# Fitting an antibody to the loops and strands of a cupin

A surface rich in carboxylates and glycines poses an awkward chemical problem. Acidic side chains are comfortable in water, and a binder that covers them must make up for the water they lose. Glycines offer little to grip except backbone. This site on a cupin domain protein from Negativicutes combined both difficulties, spread over loops and neighbouring strands.

Target sequence: MLEPIIRKNAFGGKGEVTLRPLLTDEQKNEKIQMYAEVTIPEGASLGIHWHRGNAESYYILAGTGLYTDDGKTYEVHASDTTYCADGHCHGLENTGDGDLKFMALIIPS

The binder was an antibody Fv, with variable domains VH and VL.

Starting design: VH: QVQLVQSGAEVKKPGSSVKVSCKASGGFSIDDGIHWVRQAPGQGLEWIGRILPYNGDTNYNQKFKGRATITADKSTSTAYMELSSLRSEDTAVYYCARKLGLRGILFYYWGQGTLVTVSS VL: QIQLTQSPSSLSASVGDRVTITCSASSSVYNIYWYQQKPGKAPKAWIYYTNNLLSGVPSRFSGSGSGTDYTLTISSLQPEDFATYYCQQIGGKVRTFGGGTKVEIK

Predicted structure:
């Protein structure tokens, strides 16, 4: 069982975001940098951040968010998928009532 | 079509309680809460709190914690806000409000408002 | 809890004037939301995500800002624009409103 990680003001965002890692270092086998369930509480956010040497995908499980993709914004909901490629930036704000939950996958380039 | 229909005006004495109802004619949203906002005469808007009707989760403005109780009855699609230990400064119009559908758009649906007058 | 300060609290303007209303947050927020309210009526959603107009809102309205400082602008005031405007934020689970700006005819 992997312990949750609490990120306060992640990437310049608001509030506390919780990451629950799903894979051990052995299971990642240098091919996966992160695979976690992420919870952004109501009124909280992940700030805009760049990916360098990796890429990240979100898969939305529940809630409503405003996703920023290289300066363009759009809403995301359950079953939506995002992808931030190497050399690009993104962020996610919880704009709904209740928690915004998603899977986050980071892979090395 | 969502409509929020509130109970009628009330006159209360200091120290008593009031319970305002808000019926969602199109039913509750699975994803969005029912919020309560008040407005004292000639004053601005003040958020009281909200409920997520399907799991009963509540969140309150700290100013009202201990005095406000927000509940919901799924079978009647009706939310309630009860404010206890009333004072003259609680005289206000009380609104219920909800966001537009599943999108994160701000309070789009508003009830007609319920005037609560607190006087001795 | 993030507090919002609107300025001015009231203003008088003529039809055709450019009107600017400010909303300052006590700490940084991602977005500000705006409402229009006419006397005796519930507020109406007006601008969401800082600069997006709701359907039916005239193009003379605009929103802008970032961090702690946000504005609502009416490029050419019309008679139907006389109302009170409120800003709102949703950070930290507590929704807070600005104190309102009443726009009156001169």
């Amino acid at each position: 069982m992997l312990e949750p990680i609490i990120r306060k003001n992640a990437f310049g965002g608001k509030g506390e975001v919780t990451l629950r890692p799903l894979l051990t270092d052995e299971q990642k086998n240098e091919k996966i940098q992160m695979y976690a369930e992420v919870t952004i509480p109501e009124g909280a956010s992940l700030g805009i951040h760049w990916h360098r040497g990796n890429a990240e995908s979100y898969y939305i499980l529940a809630g409503t968010g405003l996703y920023t993709d290289d300066g363009k914004t759009y809403e995301v909901h359950a079953s939506d998928t995002t992808y931030c490629a190497d050399g690009h930036c993104h962020g996610l704000e919880n704009t709904g009532d209740g928690d915004l939950k998603f899977m986050a996958l980071i892979i090395p380039s | 079509q969502v409509q929020l229909v509130q109970s009628g005006a009330e006159v209360k004495k200091p120290g008593s309680s009031v319970k305002v109802s808000c019926k969602a004619s199109g039913g509750f949203s699975i994803d969005d809460g029912i919020h309560w906002v008040r407005q004292a005469p000639g004053q601005g808007l003040e958020w009281i709190g909200r409920i997520l009707p399907y799991n009963g989760d509540t969140n309150y403005n700290q100013k009202f914690k201990g005095r406000a109780t927000i509940t919901a009855d799924k079978s009647t699609s009706t939310a309630y806000m009860e404010l206890s230990s009333l004072r003259s400064e609680d005289t206000a119009v009380y609104y219920c409000a909800r966001k537009l559908g599943l999108r994160g758009i701000l309070f789009y649906y508003w009830g007609q408002g319920t005037l609560v007058t607190v006087s001795s | 809890q993030i507090q919002l300060t609107q300025s001015p609290s009231s203003l008088s303007a003529s039809v055709g004037d450019r009107v600017t209303i400010t909303c300052s947050a006590s700490s940084s927020v991602y977005n500000i939301y705006w409402y229009q309210q006419k006397p005796g009526k519930a507020p109406k959603a007006w601008i969401y995500y800082t600069n997006n107009l709701l359907s039916g809102v005239p193009s003379r309205f605009s929103g802008s800002g970032s961090g702690t400082d946000y504005t609502l602008t009416i490029s050419s005031l019309q008679p139907e624009d006389f109302a009170t405007y409120y800003c709102q934020q949703i950070g930290g689970k507590v929704r807070t409103f600005g104190g309102g700006t009443k726009v009156e005819i001169k």

Residues are numbered sequentially along each chain, not by an antibody convention. All structures were computer models, and all effects on binding were predicted from them rather than measured.

## Step 1: VH R103L

The replacement R103L, in CDR-H3, was predicted to weaken binding relative to the starting design. It exchanged a long, positively charged side chain for a shorter hydrophobic one. Neither version could be placed reliably on the target, so no contact explained the loss.

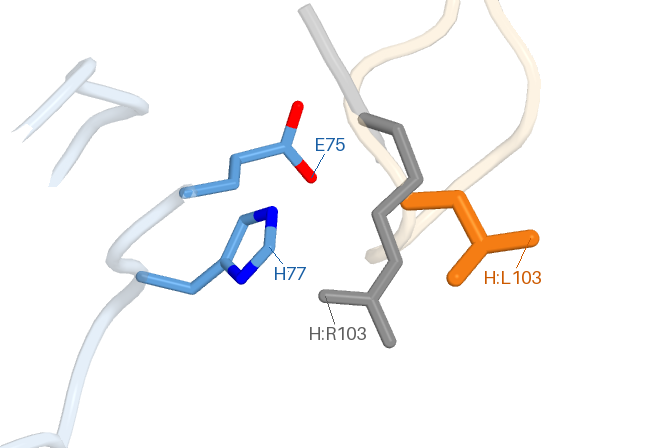
VH R103L near target Glu75 and His77, with the old side chain in gray, the new one in orange and target residues in blue. Throughout, dashed lines are the polar contacts of just the one model drawn; some don't hold up in repeat predictions, and the text doesn't count them.

## Step 2: VH R50A

With R50A in CDR-H2, the Fv was expected to be a weaker binder. Alanine removed both the charge and the reach of VH Arg50, either of which might matter at an acidic site, but the binding geometry was uncertain before and after.

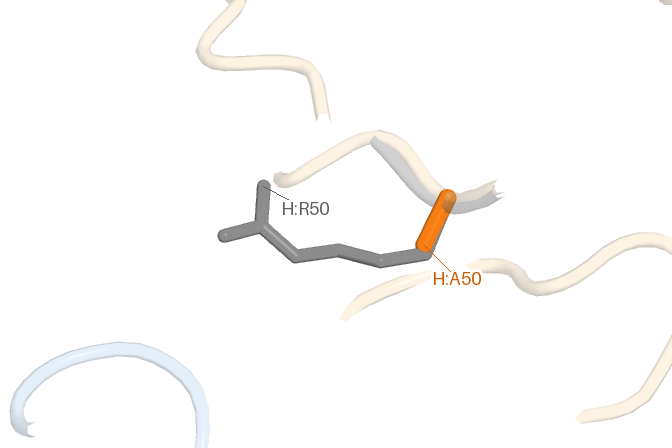
VH R50A, with the old binder laid onto the new pose and no target residue near enough to draw.

## Step 3: VH R50T

Predicted binding was also weaker with R50T, again without a trustworthy pose. Threonine's hydroxyl and branched shape did not make up for the arginine, suggesting that this position needed length, positive charge or both.

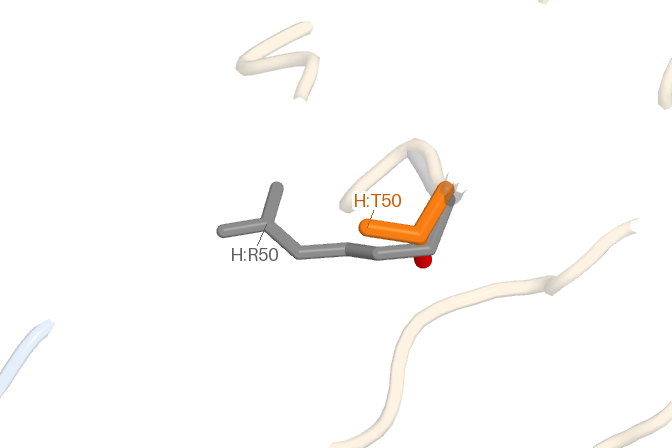
VH R50T, with the old binder superimposed on the new pose and no target residue within drawing range.

## Step 4: VL S28E

S28E, in CDR-L1, was expected to reduce affinity. An extra carboxylate may have been unwelcome against an acidic surface, although the models were too uncertain to point to a particular repulsion.

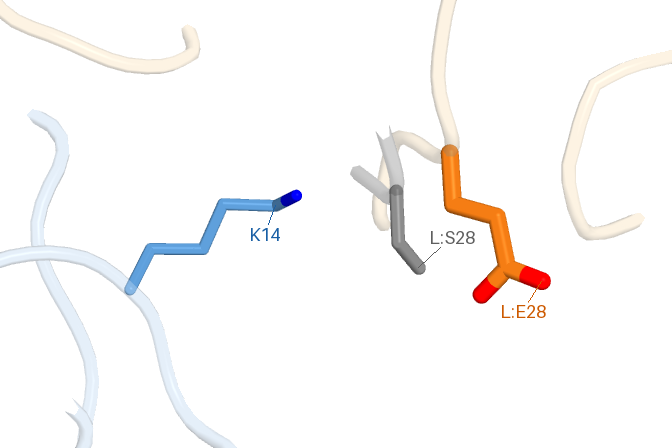
VL S28E, shown with target Lys14.

## Step 5: VH K99F

Putting an aromatic ring into CDR-H3 with K99F was predicted to destabilize the complex. With no dependable pose for either version, the lost charge could not be separated from the added bulk. The starting design remained the best design so far.

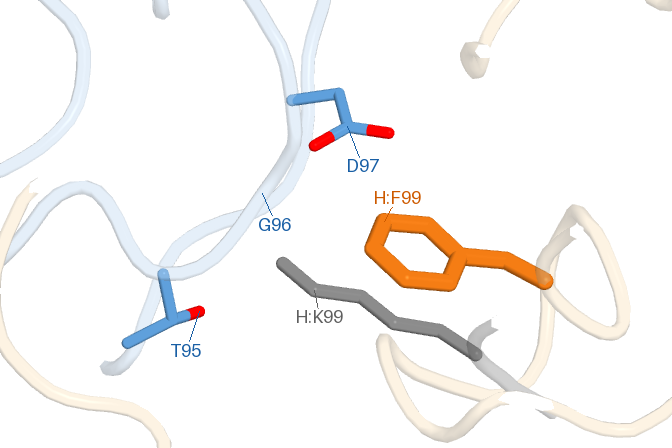
VH K99F beside target Thr95, Gly96 and Asp97.

## Step 6: VL Y30Q

Y30Q, in CDR-L1, was predicted to strengthen binding. The Fv now settled into a defined position, with VL Gln30 resting against target Glu93. Glutamine is slimmer and more flexible than tyrosine, so it may have fitted where the rigid ring could not. This variant became the best design so far.

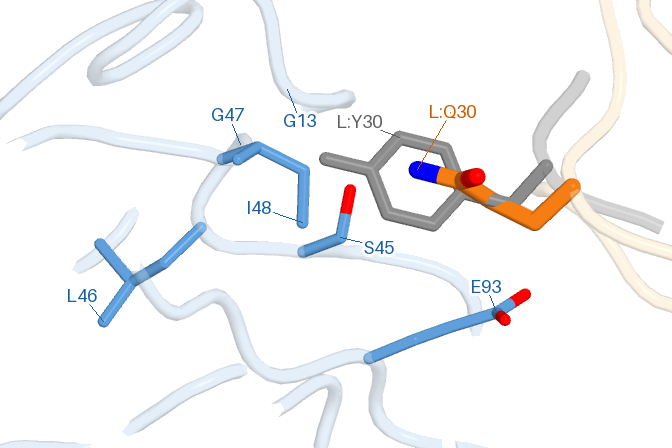
VL Y30Q among target Gly13, Ser45, Leu46, Gly47, Ile48 and Glu93.

## Step 7: VH R103G

On that new background, R103G was expected to reduce affinity. VH Arg103 had only grazed target Glu75 and His77, yet with glycine the pose became uncertain. Since leucine had also fared worse here, the positive charge may have helped near the acidic surface even without a salt bridge. Arginine stayed.

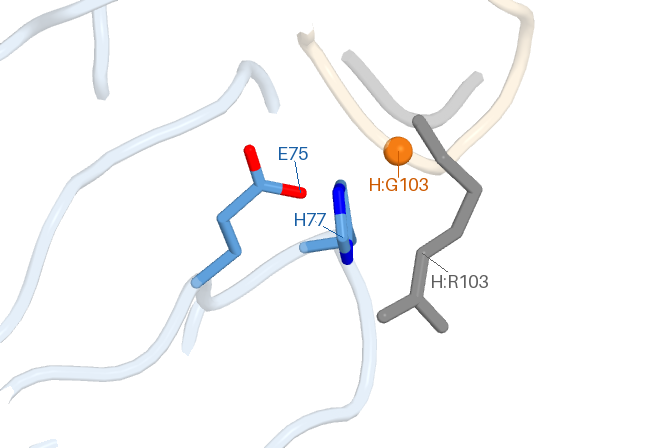
VH R103G with target Glu75 and His77.

## Step 8: VL S28T

S28T left predicted binding about the same. Serine and threonine at VL position 28 each made a backbone hydrogen bond with target Lys14, and the extra methyl group apparently mattered little. Serine was retained.

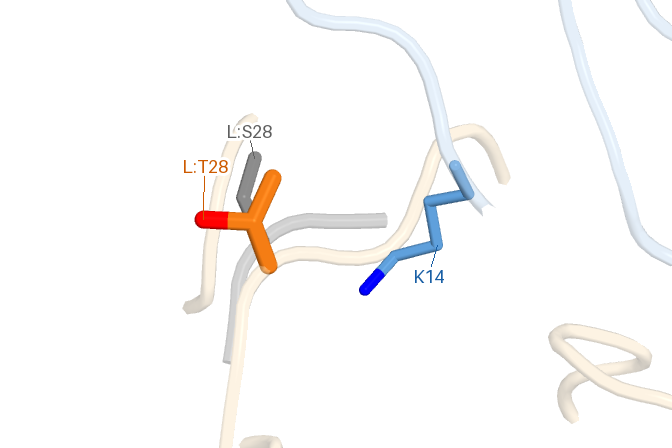
VL S28T next to target Lys14.

## Step 9: VL G91R

G91R, in CDR-L3, was predicted to destabilize the complex severely. VL Gly91 had made glancing contact with target Gly43, whereas the arginine variant had no reliable placement. A long, charged side chain seemed a poor match for this spot, and it was dropped.

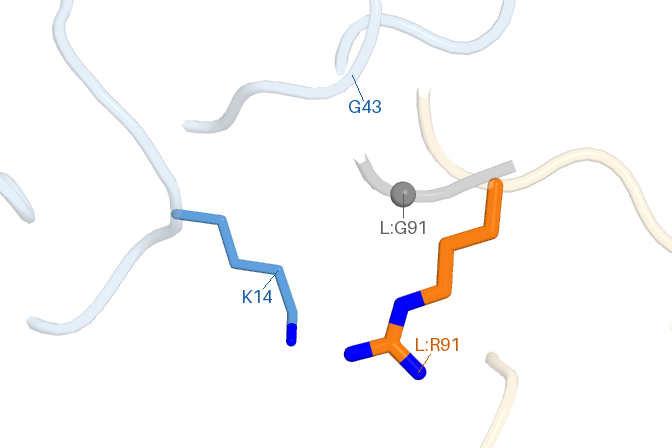
VL G91R near target Lys14 and Gly43.

## Step 10: VL G91I

G91I was expected to enhance affinity. Glycine's light touch on target Gly43 disappeared, and VL Ile91 made no consistent target contact of its own, but the interface shifted around it. VL Ile90 now lay against target Glu42 and Gly43, and VH Leu102 against target Glu75. In exchange, VH Lys99 lost its packing and salt bridge with target Asp97, and VH Leu102 lost a backbone hydrogen bond with target His77.

The benefit therefore looked indirect, perhaps from the branched side chain restricting the loop's shape. VL Y30Q+G91I became the best design so far.

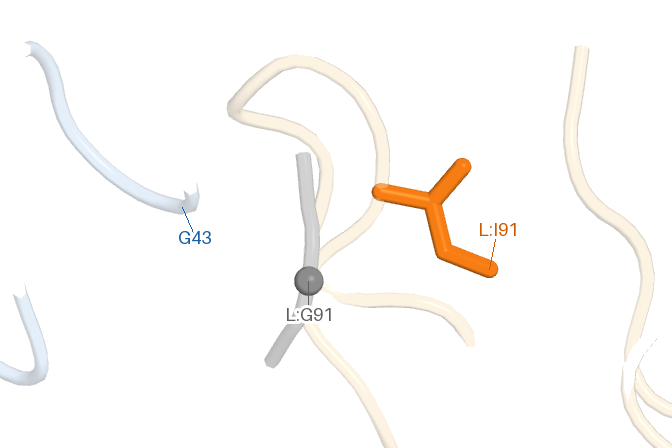
VL G91I, shown with target Gly43.

## Step 11: VL Q30Y

Restoring tyrosine with Q30Y made predicted binding far weaker. VL Gln30 had been only brushing target Leu66, Thr68 and Glu93, but with tyrosine the Fv no longer had a well-defined pose. So large a penalty for such light contacts suggested that the ring was getting in the way. Glutamine was kept.

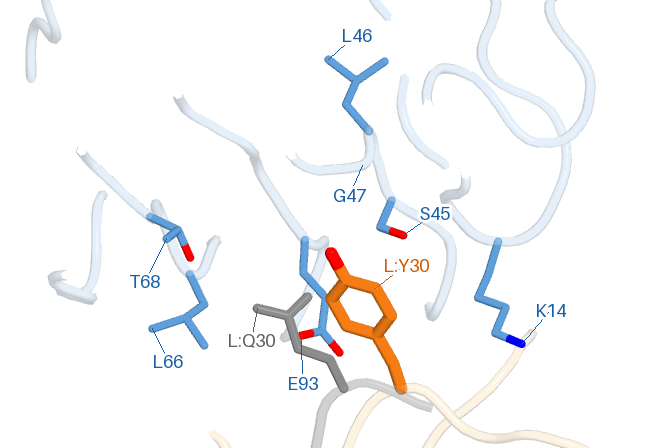
VL Q30Y among target residues including Ser45, Leu66, Thr68 and Glu93.

## Step 12: VL Y49F

The variant carrying Y49F, in CDR-L2, was expected to be a much weaker binder. VL Tyr49 had packed against target Leu66 and Glu75 and formed a hydrogen bond to Glu75. Phenylalanine lacks only the hydroxyl, yet it left no convincing pose. That pointed to the hydroxyl as an anchor, probably because it gave a partly covered carboxylate a partner in place of water. Tyrosine stayed.

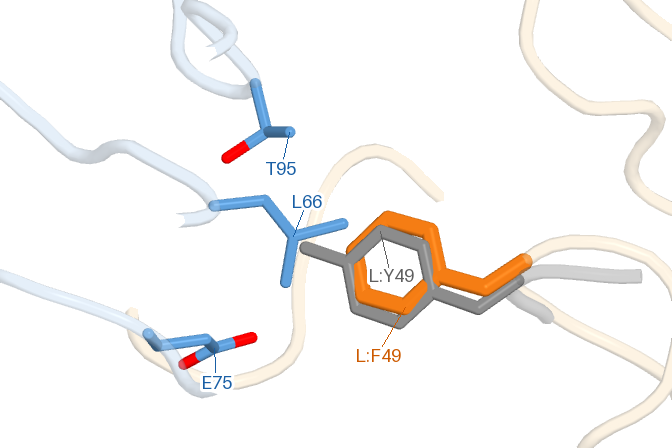
VL Y49F with target Leu66, Glu75 and Thr95.

## Step 13: VH G104L

G104L, in CDR-H3, was predicted to weaken binding greatly and was discarded. VH Gly104 had skimmed target Glu75 and Thr95, while the leucine variant could not be positioned with confidence. Glycine allows close approach and backbone angles that other residues resist, and leucine may have prevented either.

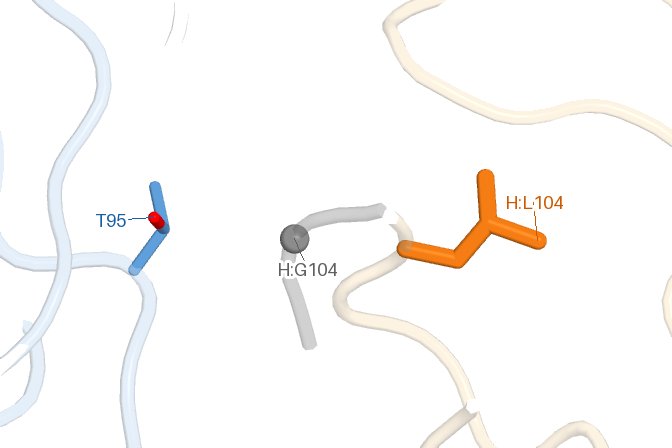
VH G104L near target Thr95, with the variant laid onto the earlier design's pose.

## Step 14: VL I90G

I90G, in CDR-L3, was predicted to stabilize the complex. Isoleucine's packing against target Glu42 and Gly43 gave way to a faint contact with Gly43, and VH Ile105 no longer rested on target Thr95. CDR-L1, however, engaged more closely. VL Ser28 regained its backbone hydrogen bond with target Lys14, while VL Gln30 hydrogen-bonded to target Ser45 and packed against Glu93.

Removing bulk from one loop may have let its neighbour sit better. The best design so far now carried VL Y30Q+I90G+G91I.

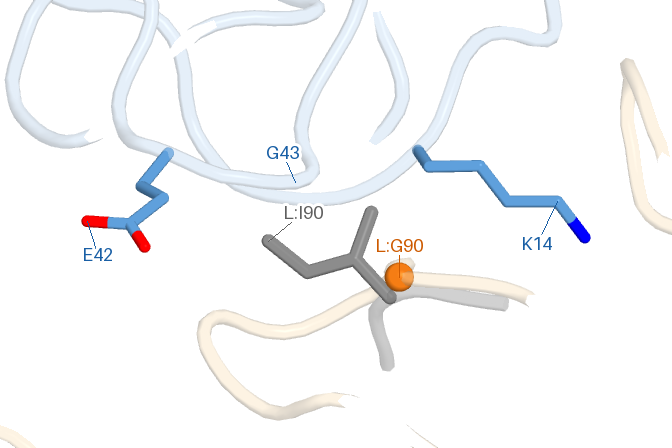
VL I90G beside target Lys14, Glu42 and Gly43.

## Step 15: VL I91G

Trimming the adjacent residue with I91G was expected to reduce affinity. In this background, VL Ile91 lay against target Lys14, whereas glycine only just reached Gly43. Also lost were the main-chain hydrogen bond between VL Gly92 and target Gly43, and the packing of VH Leu102 against target Thr64.

Isoleucine, which was retained, plausibly both shaped the loop and covered the lysine's hydrocarbon stem. The nearby positive charge might also explain why arginine had fared so poorly here.

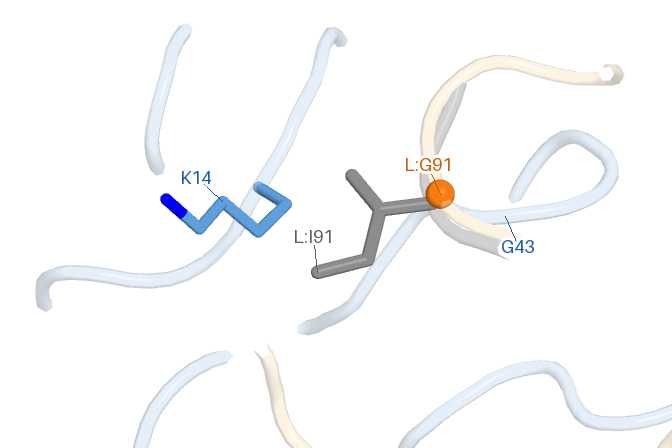
VL I91G with target Lys14 and Gly43.

## Step 16: VH G33S

Predicted binding was far weaker with G33S in CDR-H1. VH Gly33 had formed a backbone hydrogen bond with target Asp97, and serine left the Fv without a credible pose. Even a small side chain may have crowded the aspartate or bent the backbone away from it. Glycine stayed.

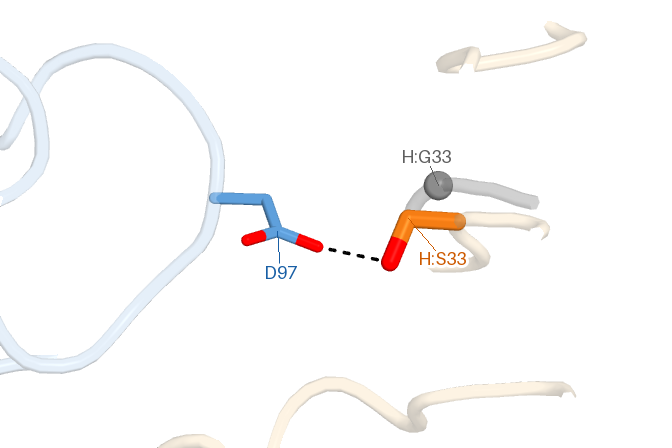
VH G33S next to target Asp97.

## Step 17: VL Q30S

Q30S was expected to leave affinity roughly unchanged. VL Gln30 had hydrogen-bonded to target Ser45 and packed against Glu93, while serine kept only a marginal contact with Glu93. Giving up those interactions cost little, supporting the idea that glutamine's main contribution had been to remove the tyrosine ring. With no clear gain from serine, glutamine was retained.

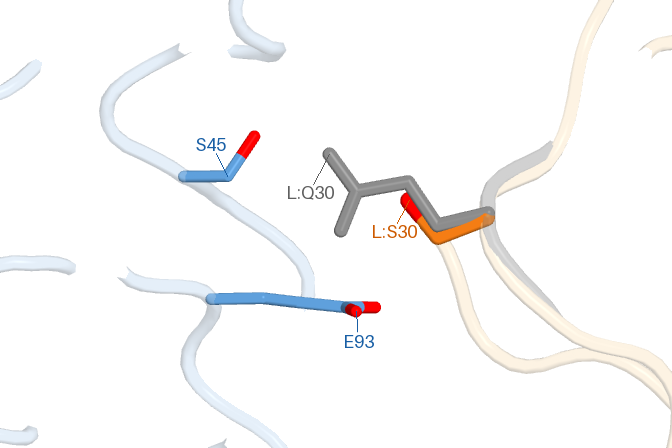
VL Q30S near target Ser45 and Glu93.

## The best design overall

The best design in the series was that of step 14, VL Y30Q+I90G+G91I, with VH unchanged. It was expected to be a far stronger binder than the starting design, although confidence in its modelled interface was only moderate.

Final design: VH: QVQLVQSGAEVKKPGSSVKVSCKASGGFSIDDGIHWVRQAPGQGLEWIGRILPYNGDTNYNQKFKGRATITADKSTSTAYMELSSLRSEDTAVYYCARKLGLRGILFYYWGQGTLVTVSS VL: QIQLTQSPSSLSASVGDRVTITCSASSSVQNIYWYQQKPGKAPKAWIYYTNNLLSGVPSRFSGSGSGTDYTLTISSLQPEDFATYYCQQGIGKVRTFGGGTKVEIK

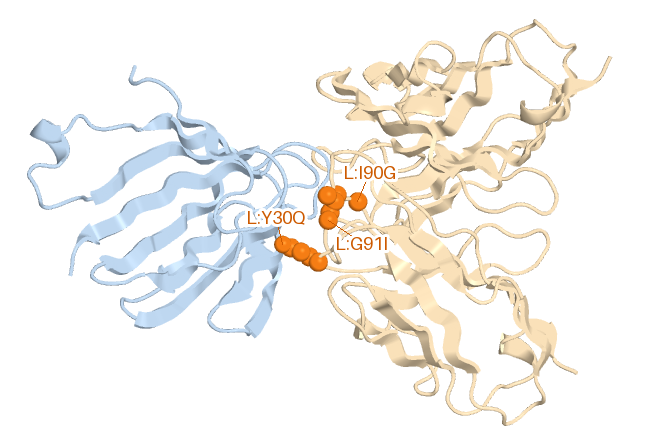
The whole final complex, with the target in pale blue, the binder in pale orange and the side chains that differ from the start as orange spheres.

## What this target wants from a binder

The predictions favored polar partners for the target's Glu42, Glu75 and Asp97. In the final model, Glu42 formed salt bridges with VH Arg50 and VL Arg95, plus a hydrogen bond with VH Asn59. Asp97 paired with VL Arg95 and hydrogen-bonded with VH His35 and Gly33, despite the like charge of VH Asp32 nearby. Glu75 was held by VL Tyr49, by packing from VH Leu102 and by backbone hydrogen bonds with VH Arg103 and Gly104. Of these binder residues, Arg50, Gly33, Tyr49, Arg103 and Gly104 were tested by replacement, and each fared better than its substitutes.

Shape mattered alongside charge. The models favored glycine at VH 33 and 104, and glycine followed by a hydrophobic isoleucine at VL 90 and 91. With that pair in place, VL Gly92 and Lys93 bonded backbone to backbone with target Gly43 and Glu42. Modest, neutral polar side chains suited VL 28 and 30.

The predictions argued against tyrosine at VL 30, glutamate at VL 28, arginine at VL 91 and the neutral replacements tried at VH 50, 99 and 103. They also strongly favored keeping the hydroxyl of VL Tyr49 and leaving VH Gly33 and Gly104 free of side chains.